# An antibody Fv against a bacterial PepSY domain-containing protein

A lone tyrosine sits just past the end of a glutamate-rich helix, flanked by an arginine and an aspartate. It marks the site on our target, a bacterial PepSY domain-containing protein, where an antibody Fv is modelled to bind.

Target sequence: MKAFRFFIVATLVSLSTASIADDDAKIEAAKQAAAETCMTEALERYDSATAISEARKYNKSGMRGYYVDFKVGKNNKKVRCIAQKNGKILITSK

Starting Fv: VH: EVQLVQSGAEVKKPGASVKVSCKASGFISTLLAYHWVRQRPGQGLEWIGWIFPQPGRTMFDPKFQGKARITVDASISTAYLELSRLRSDDTAVYYCSRQNFAYWGQGTLVTVSS VL: AVVMTQTPLSLPVTLGQPASISCKSSQSLSDSFGDYYLNWFQQRPGQSPKRLIYLVSDRSSGVPDRFSGSGSGTDFTLKISRVEAEDLGVYYCWQRSGNLYTFGQGTKLEIK

Predicted starting complex, target first:
């Protein structure tokens, strides 16, 4: 009876924590990829770029993915880069 | 200190292929695109295509589709332009460029003659 | 495909005088929300191209302030307020629309 309860608790906790940790790692990897893609695209359009936000989920106007905010160029213009799940990159004024 | 160094001049016969290299150093990001640009004698600049080193995605001007291939070896920071089925009107200087064309290679003359 | 048309193709000038080069696109370049991806390049004889201007009006590092860019929509202009001998060469406009890139045919700046 003690061994059976011990086995059930250990199994459930192990499966739950492993599954949650795997999902969190995938999200952080996707955020990192979006940030790198957005920095690259910002540098391809402007001579300088500095990220001013972390990568965050974006789900508006039929676009799904992540966004990062930047200061770009000589005048530190604020822009938002949206790295969409379909691979498209949109940079828009803030 | 930021540099793009291209391979030396090439002389080819019609129907052959050529592969031009562009080695990058000193850039703030290894992920920046490489662009290839052609300039025929006495003519203007023509964009050929680009490659983003990761994941290696390419895009070409339609007139170079199927004519040009662009590749990258990220381990040595080098991009390549390959042109196939060369013709005499492929004689040109070929440039690589990076970071919104802020930096240019020295150019590689490819001469196609019989 | 976007076509970039430069005028004039040849521009003889007197040193110390202003010069102006026009670049027109076959369609609006407003791919981004308010930004135009339009650059100007200078190519001196025997040299690689050099970027002068990006984003219509922003000078690249080390470019003298006698060079300026302006425009919107389909019409863009490069101006040199006072032409110097080192300014001789060919000038190209350039655009990006989506993932495709186009140069103008070039304007040769030459001294009278």

Every structure and effect on binding here is a computational prediction, not a measurement. Numbering runs sequentially along each chain. Binder residues are labelled heavy or light, and all others belong to the target. Each round is compared with the reference, the best design so far.

## The helix face and the Tyr46 loop

Round 1 tries heavy Leu32→Val + light Asp35→Asn. The leucine, in CDR-H1, rests against target Leu43 and Glu44, while the aspartate, in CDR-L1, hydrogen-bonds to Tyr46 and pairs with Lys77. The change is predicted to hurt binding. No reliable pose emerges, so shorter reach and lost charge are only candidate explanations.

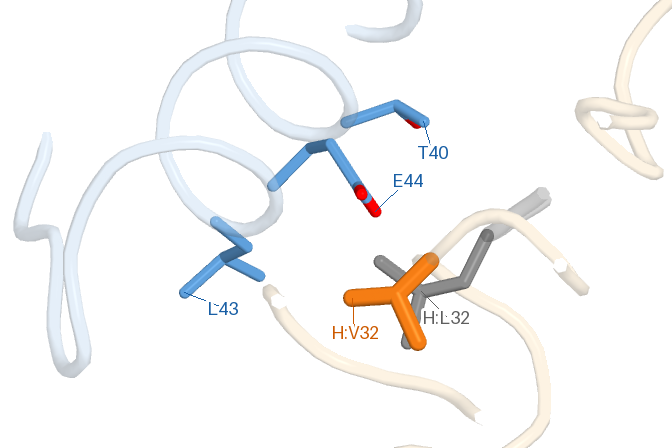
Heavy Leu32→Val beside Thr40, Leu43 and Glu44, with the old side chain gray, the new one orange and target residues blue. These views use one predicted model apiece and draw its polar contacts as dashes; the text counts only contacts that most of the models share.

Round 2 makes light Tyr37→Met + light Leu55→Tyr. The CDR-L1 tyrosine lies against target Arg45 and hydrogen-bonds to it, and the CDR-L2 leucine touches Tyr46. Here the pair lowers predicted binding. The variant cannot be placed with confidence, though methionine lacks the hydroxyl and the new ring may crowd Tyr46.

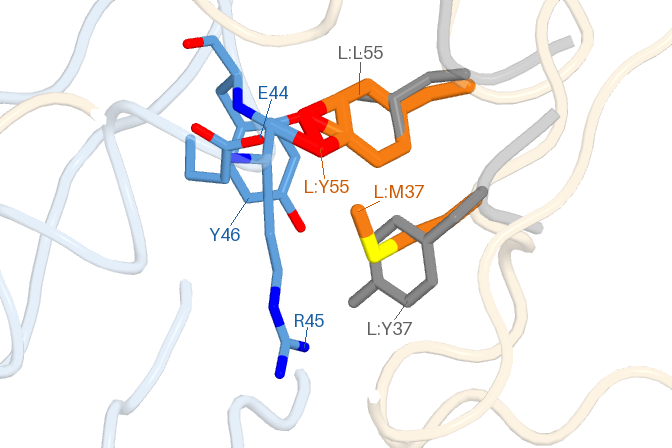
Light Leu55→Tyr + light Tyr37→Met near target Glu44, Arg45 and Tyr46.

Round 3 combines heavy Leu31→Gly + light Arg96→Ser. The leucine covers target Thr40, and the CDR-L3 arginine forms a salt bridge with Glu41 while sitting near the like-charged Arg45. Versus the reference, this variant is predicted to be the weaker binder. Its pose is uncertain, but lost packing and charge pairing could outweigh any relief from repulsion.

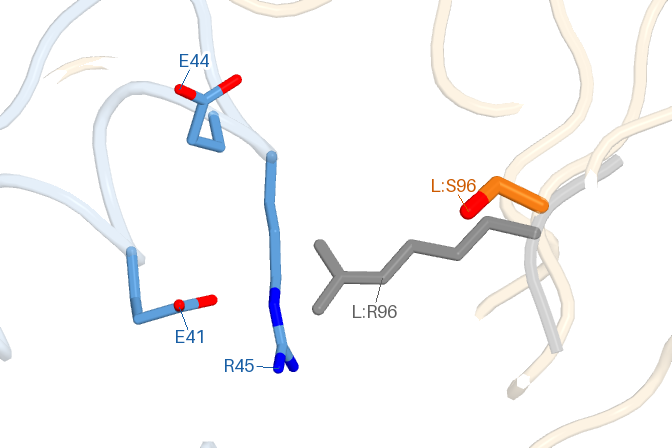
Light Arg96→Ser with target Glu41, Glu44 and Arg45.

Round 4 brings light Tyr37→Glu + light Tyr54→Lys. The first tyrosine is the partner of target Arg45, and the second, in the framework, leans on Tyr46 and Asp47. For binding, the pair is computed to be detrimental. There is no dependable structure to inspect. The new charges look complementary, but perhaps cannot replace broad aromatic surfaces.

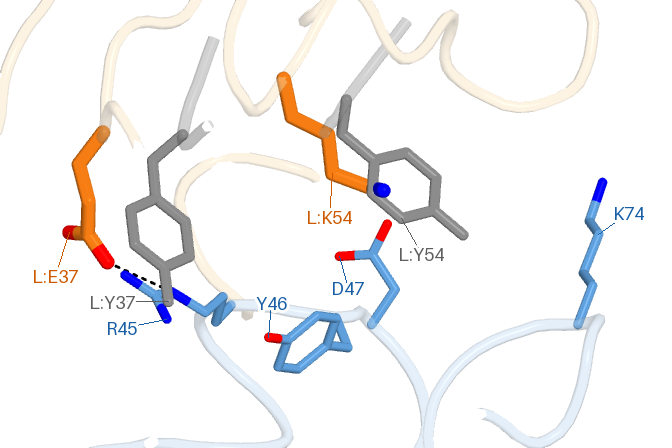
Light Tyr54→Lys + light Tyr37→Glu among target Arg45, Tyr46, Asp47 and Lys74.

## Around Thr40 and the helix glutamates

Round 5 makes one swap, heavy Ser29→Asn, at a CDR-H1 position that grazes target Thr40 and Leu43. The change is predicted to be about neutral for binding. Asparagine settles against Leu43, and the light chain adds packing on Tyr46 and Lys74, but these contacts seem worth little. The starting design remains the reference.

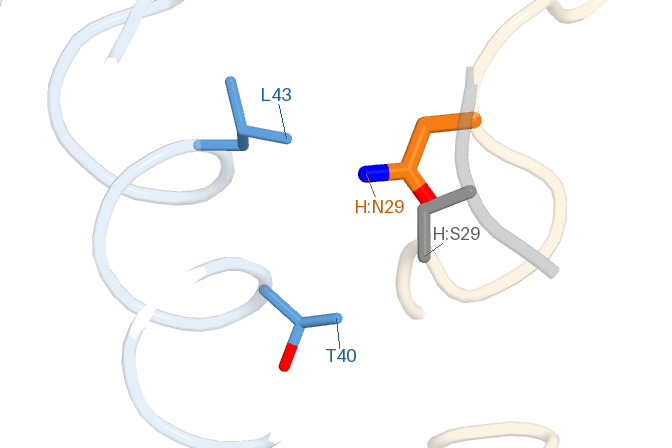
Heavy Ser29→Asn next to target Thr40 and Leu43.

Round 6 tests light Leu55→Asp + light Arg96→His, replacing partners of target Tyr46 and Glu41 respectively. Here the swaps lower modelled binding. The pose is unresolved. Aspartate is a poor match for a ring face and histidine is mostly uncharged, so either could be responsible.

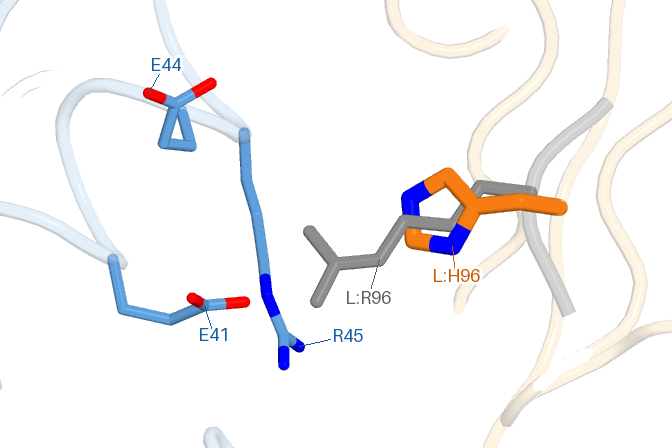
Light Arg96→His, laid onto the earlier design's pose, near target Glu41, Glu44 and Arg45.

Round 7 tries heavy Phe52→Tyr in CDR-H2, where the ring lies across target Thr40 and Glu44. Versus the reference, this variant is expected to bind about equally well, and it is not kept. The ring retains only Thr40, and heavy Leu31 reaches Glu36. The light chain loses its bonds to Tyr46, Lys74 and Lys77, so gains and losses may cancel.

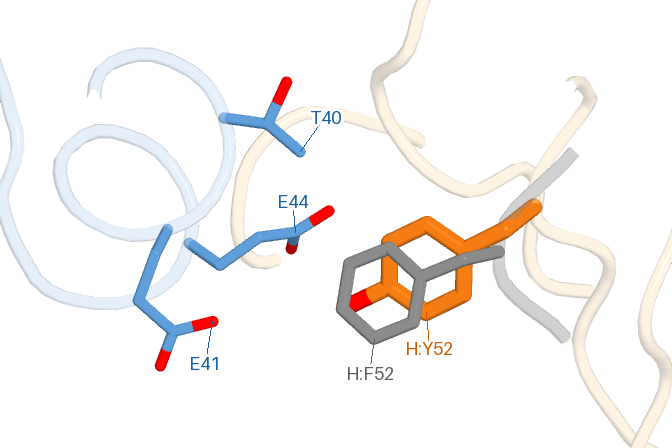
Heavy Phe52→Tyr with target Thr40, Glu41 and Glu44.

Round 8 pairs heavy Gln99→Asn + light Asp35→Asn. The CDR-H3 glutamine brushes target Leu43, Glu44 and Asp47, and the aspartate holds Tyr46 and Lys77. For predicted binding, the pair is detrimental. No trustworthy pose results. Losing the Lys77 salt bridge would fit both this round and round 1, but neither isolates that swap.

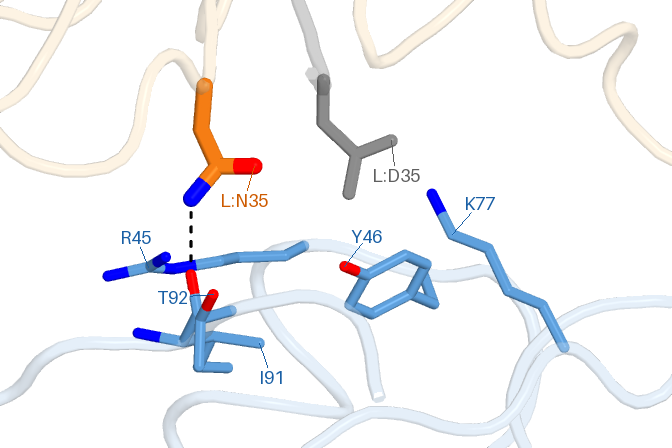
Light Asp35→Asn amid target Arg45, Tyr46, Lys77, Ile91 and Thr92.

## CDR-H1 and CDR-H2 along the helix

Round 9 makes heavy Ala33→Leu + heavy Phe52→Tyr. The alanine has a backbone hydrogen bond to target Glu44, and the phenylalanine covers Thr40 and Glu44. The change is predicted to help binding, and this variant becomes the reference.

Leucine now presses against Glu44, while tyrosine keeps Thr40 and hydrogen-bonds to Glu41. Heavy His35 gains a bond to Glu44, and heavy Leu31 engages Glu36 and Thr40. Since the tyrosine alone is neutral, the leucine probably makes the difference, perhaps by filling space and helping to position its neighbours.

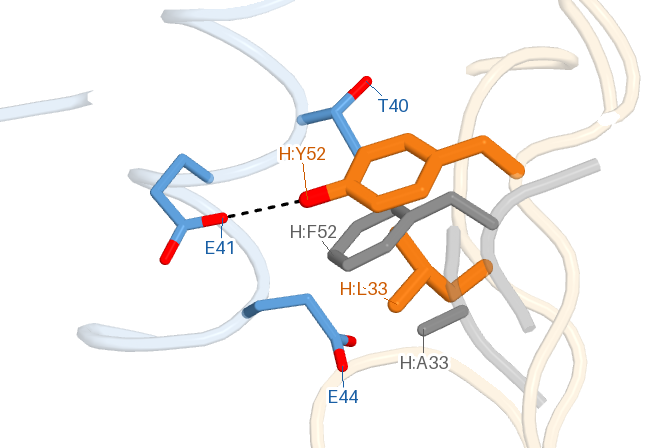
Heavy Phe52→Tyr + heavy Ala33→Leu against target Thr40, Glu41 and Glu44.

Round 10 tests heavy Leu33→Tyr + light Asp31→Glu. The leucine contacts target Glu44, and the CDR-L1 aspartate only skims Arg45. Here predicted binding holds roughly steady, and the reference stays. The glutamate finds no lasting partner, while the new ring covers Thr40 and Glu44 and bonds to Glu41. Heavy Tyr52 switches its bond from Glu41 to Thr37, which suggests that contacts are mostly being traded.

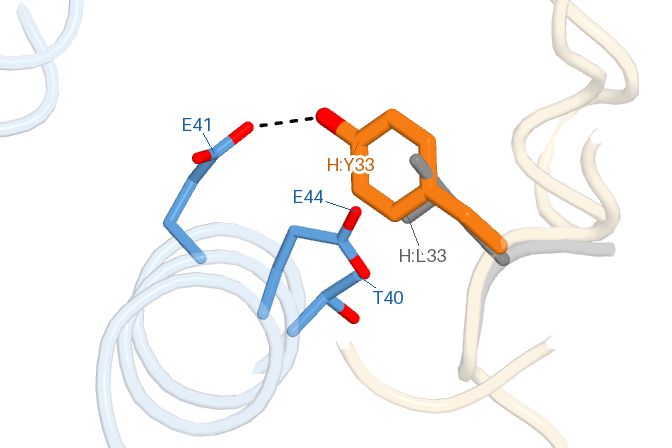
Heavy Leu33→Tyr beside target Thr40, Glu41 and Glu44.

Round 11 tries heavy Pro55→Ser, at a CDR-H2 position with no steady hold on the target. Versus the reference, this variant is predicted to be a far stronger binder, and it becomes the new reference. Serine makes no steady contact either, but heavy Gln54 now hydrogen-bonds to Thr40, heavy Tyr52 reaches Thr37 and heavy Leu31 meets Met39. Proline restricts the backbone, so removing it plausibly lets the loop settle onto the helix.

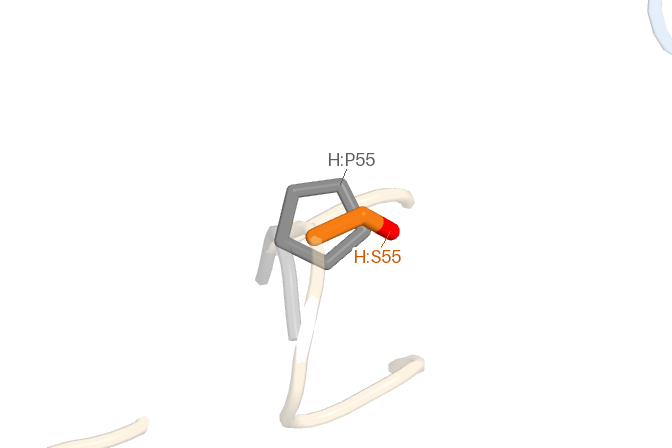
Heavy Pro55→Ser, with no target residue close enough to draw.

Round 12 makes heavy Leu33→Ala + heavy Tyr52→Phe, restoring both starting residues. In the reference, the leucine touches target Thr40 and Glu44, and the tyrosine touches Thr37 and Thr40 and bonds to Glu41. For modelled binding, the pair is strongly detrimental.

The pose shifts, leaving alanine without a steady contact and phenylalanine on Glu36. Neighbouring hydrogen bonds to Thr40 and Glu44 vanish, and new light-chain salt bridges to Arg45 apparently cannot compensate. Together, leucine and tyrosine seem to keep the heavy chain seated.

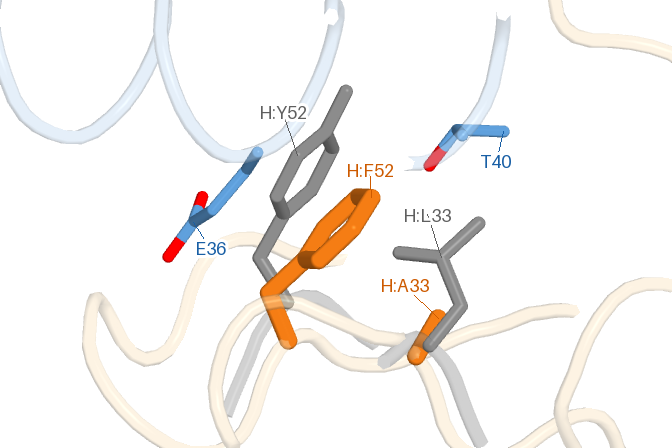
Heavy Tyr52→Phe + heavy Leu33→Ala near target Glu36 and Thr40, with the old binder laid onto the new pose.

## The CDR3 loops and their flanks

Round 13 combines heavy Leu31→Ile + heavy Asn100→Ala. The leucine lies against target Glu36 and Met39, with a backbone hydrogen bond to Thr40, and the CDR-H3 asparagine touches Glu44. The change is expected to hurt binding. Both replacements keep the same contacts, which therefore do not explain the loss.

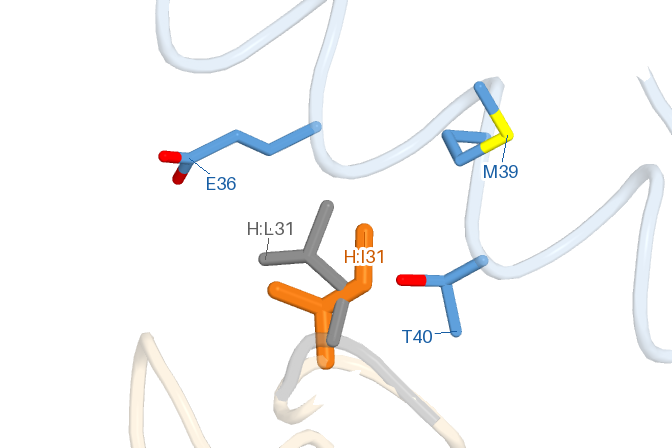
Heavy Leu31→Ile with target Glu36, Met39 and Thr40.

Round 14 tries light Tyr37→Trp + light Tyr54→Met, where the tyrosines now rest on target Arg45 and Asp47 respectively. Here the pair sharply lowers predicted binding. Both replacements keep those partners and add Tyr46, but the heavy chain loses its Met39 contact and hydrogen bonds to Thr40 and Glu41. Reshaping one side of the interface may unseat the other.

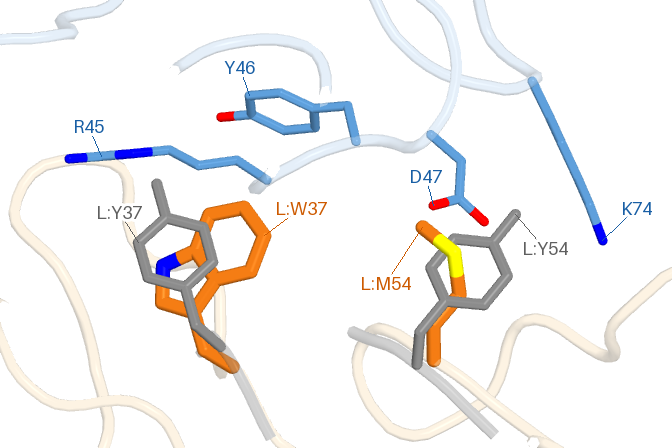
Light Tyr54→Met + light Tyr37→Trp around target Arg45, Tyr46, Asp47 and Lys74.

Round 15 makes heavy Leu31→Asn + light Tyr101→Arg. The leucine contacts target Glu36, Met39 and Thr40, while the CDR-L3 tyrosine scarcely reaches Glu44. Versus the reference, this variant is predicted to be the stronger binder, and both swaps are kept.

In a shifted pose, asparagine bonds to the backbone of Ala49, and arginine forms salt bridges with Glu41 and Glu44. Heavy Trp50 replaces heavy His35 as a hydrogen-bond partner of Glu44. A positive charge between two glutamates is an appealing explanation, but the two swaps cannot be separated.

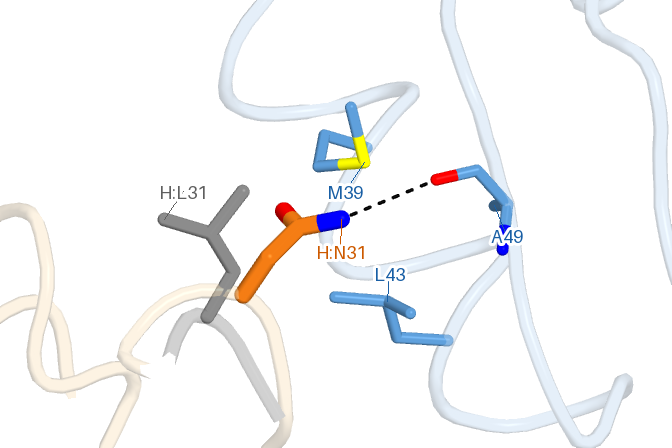
Heavy Leu31→Asn near target Met39, Leu43 and Ala49, with the old binder laid onto the new pose.

## The whole interface

The best design carries heavy Leu31→Asn + heavy Ala33→Leu + heavy Phe52→Tyr + heavy Pro55→Ser + light Tyr101→Arg. It is predicted to bind far better than the start, with a confidently modelled interface.

Final Fv: VH: EVQLVQSGAEVKKPGASVKVSCKASGFISTNLLYHWVRQRPGQGLEWIGWIYPQSGRTMFDPKFQGKARITVDASISTAYLELSRLRSDDTAVYYCSRQNFAYWGQGTLVTVSS VL: AVVMTQTPLSLPVTLGQPASISCKSSQSLSDSFGDYYLNWFQQRPGQSPKRLIYLVSDRSSGVPDRFSGSGSGTDFTLKISRVEAEDLGVYYCWQRSGNLRTFGQGTKLEIK

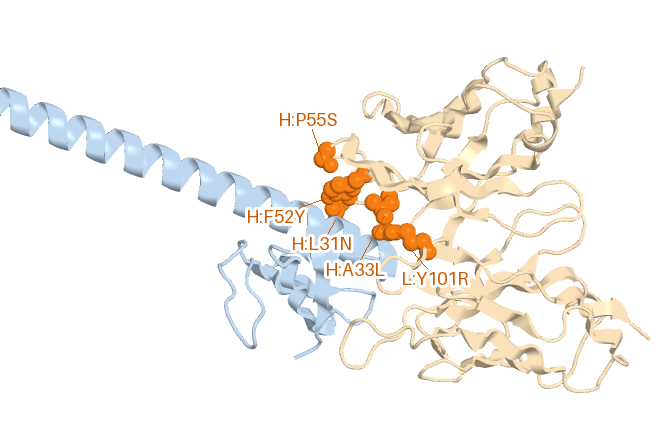
The final complex, with the target pale blue, the binder pale orange and side chains that differ from the start as orange spheres.

Along the target helix, the predictions favor substantial side chains at heavy positions 33 and 52: leucine or tyrosine at the first and tyrosine at the second, beside heavy Trp50. They favor serine over proline at heavy 55. In the final pose, that serine bonds to Glu36, and heavy Arg57 bonds to Thr37 and Thr40. They also favor arginines at light 96 and 101 facing Glu41 and Glu44, the latter arginine tested only alongside heavy Asn31.

Around the target loop, the favored design keeps its original residues. Light Tyr37 and light Leu55 cover Tyr46, light Asp35 pairs with Lys77, and light Arg51, heavy Gln99 and heavy Asn100 give Asp47 polar partners.

The predictions argue against neutralizing light Asp35 or light Arg96, replacing light Tyr37 and its loop-facing neighbours, or returning to alanine and phenylalanine at heavy 33 and 52. Each warning rests on paired swaps, so it applies most firmly to the combinations tried.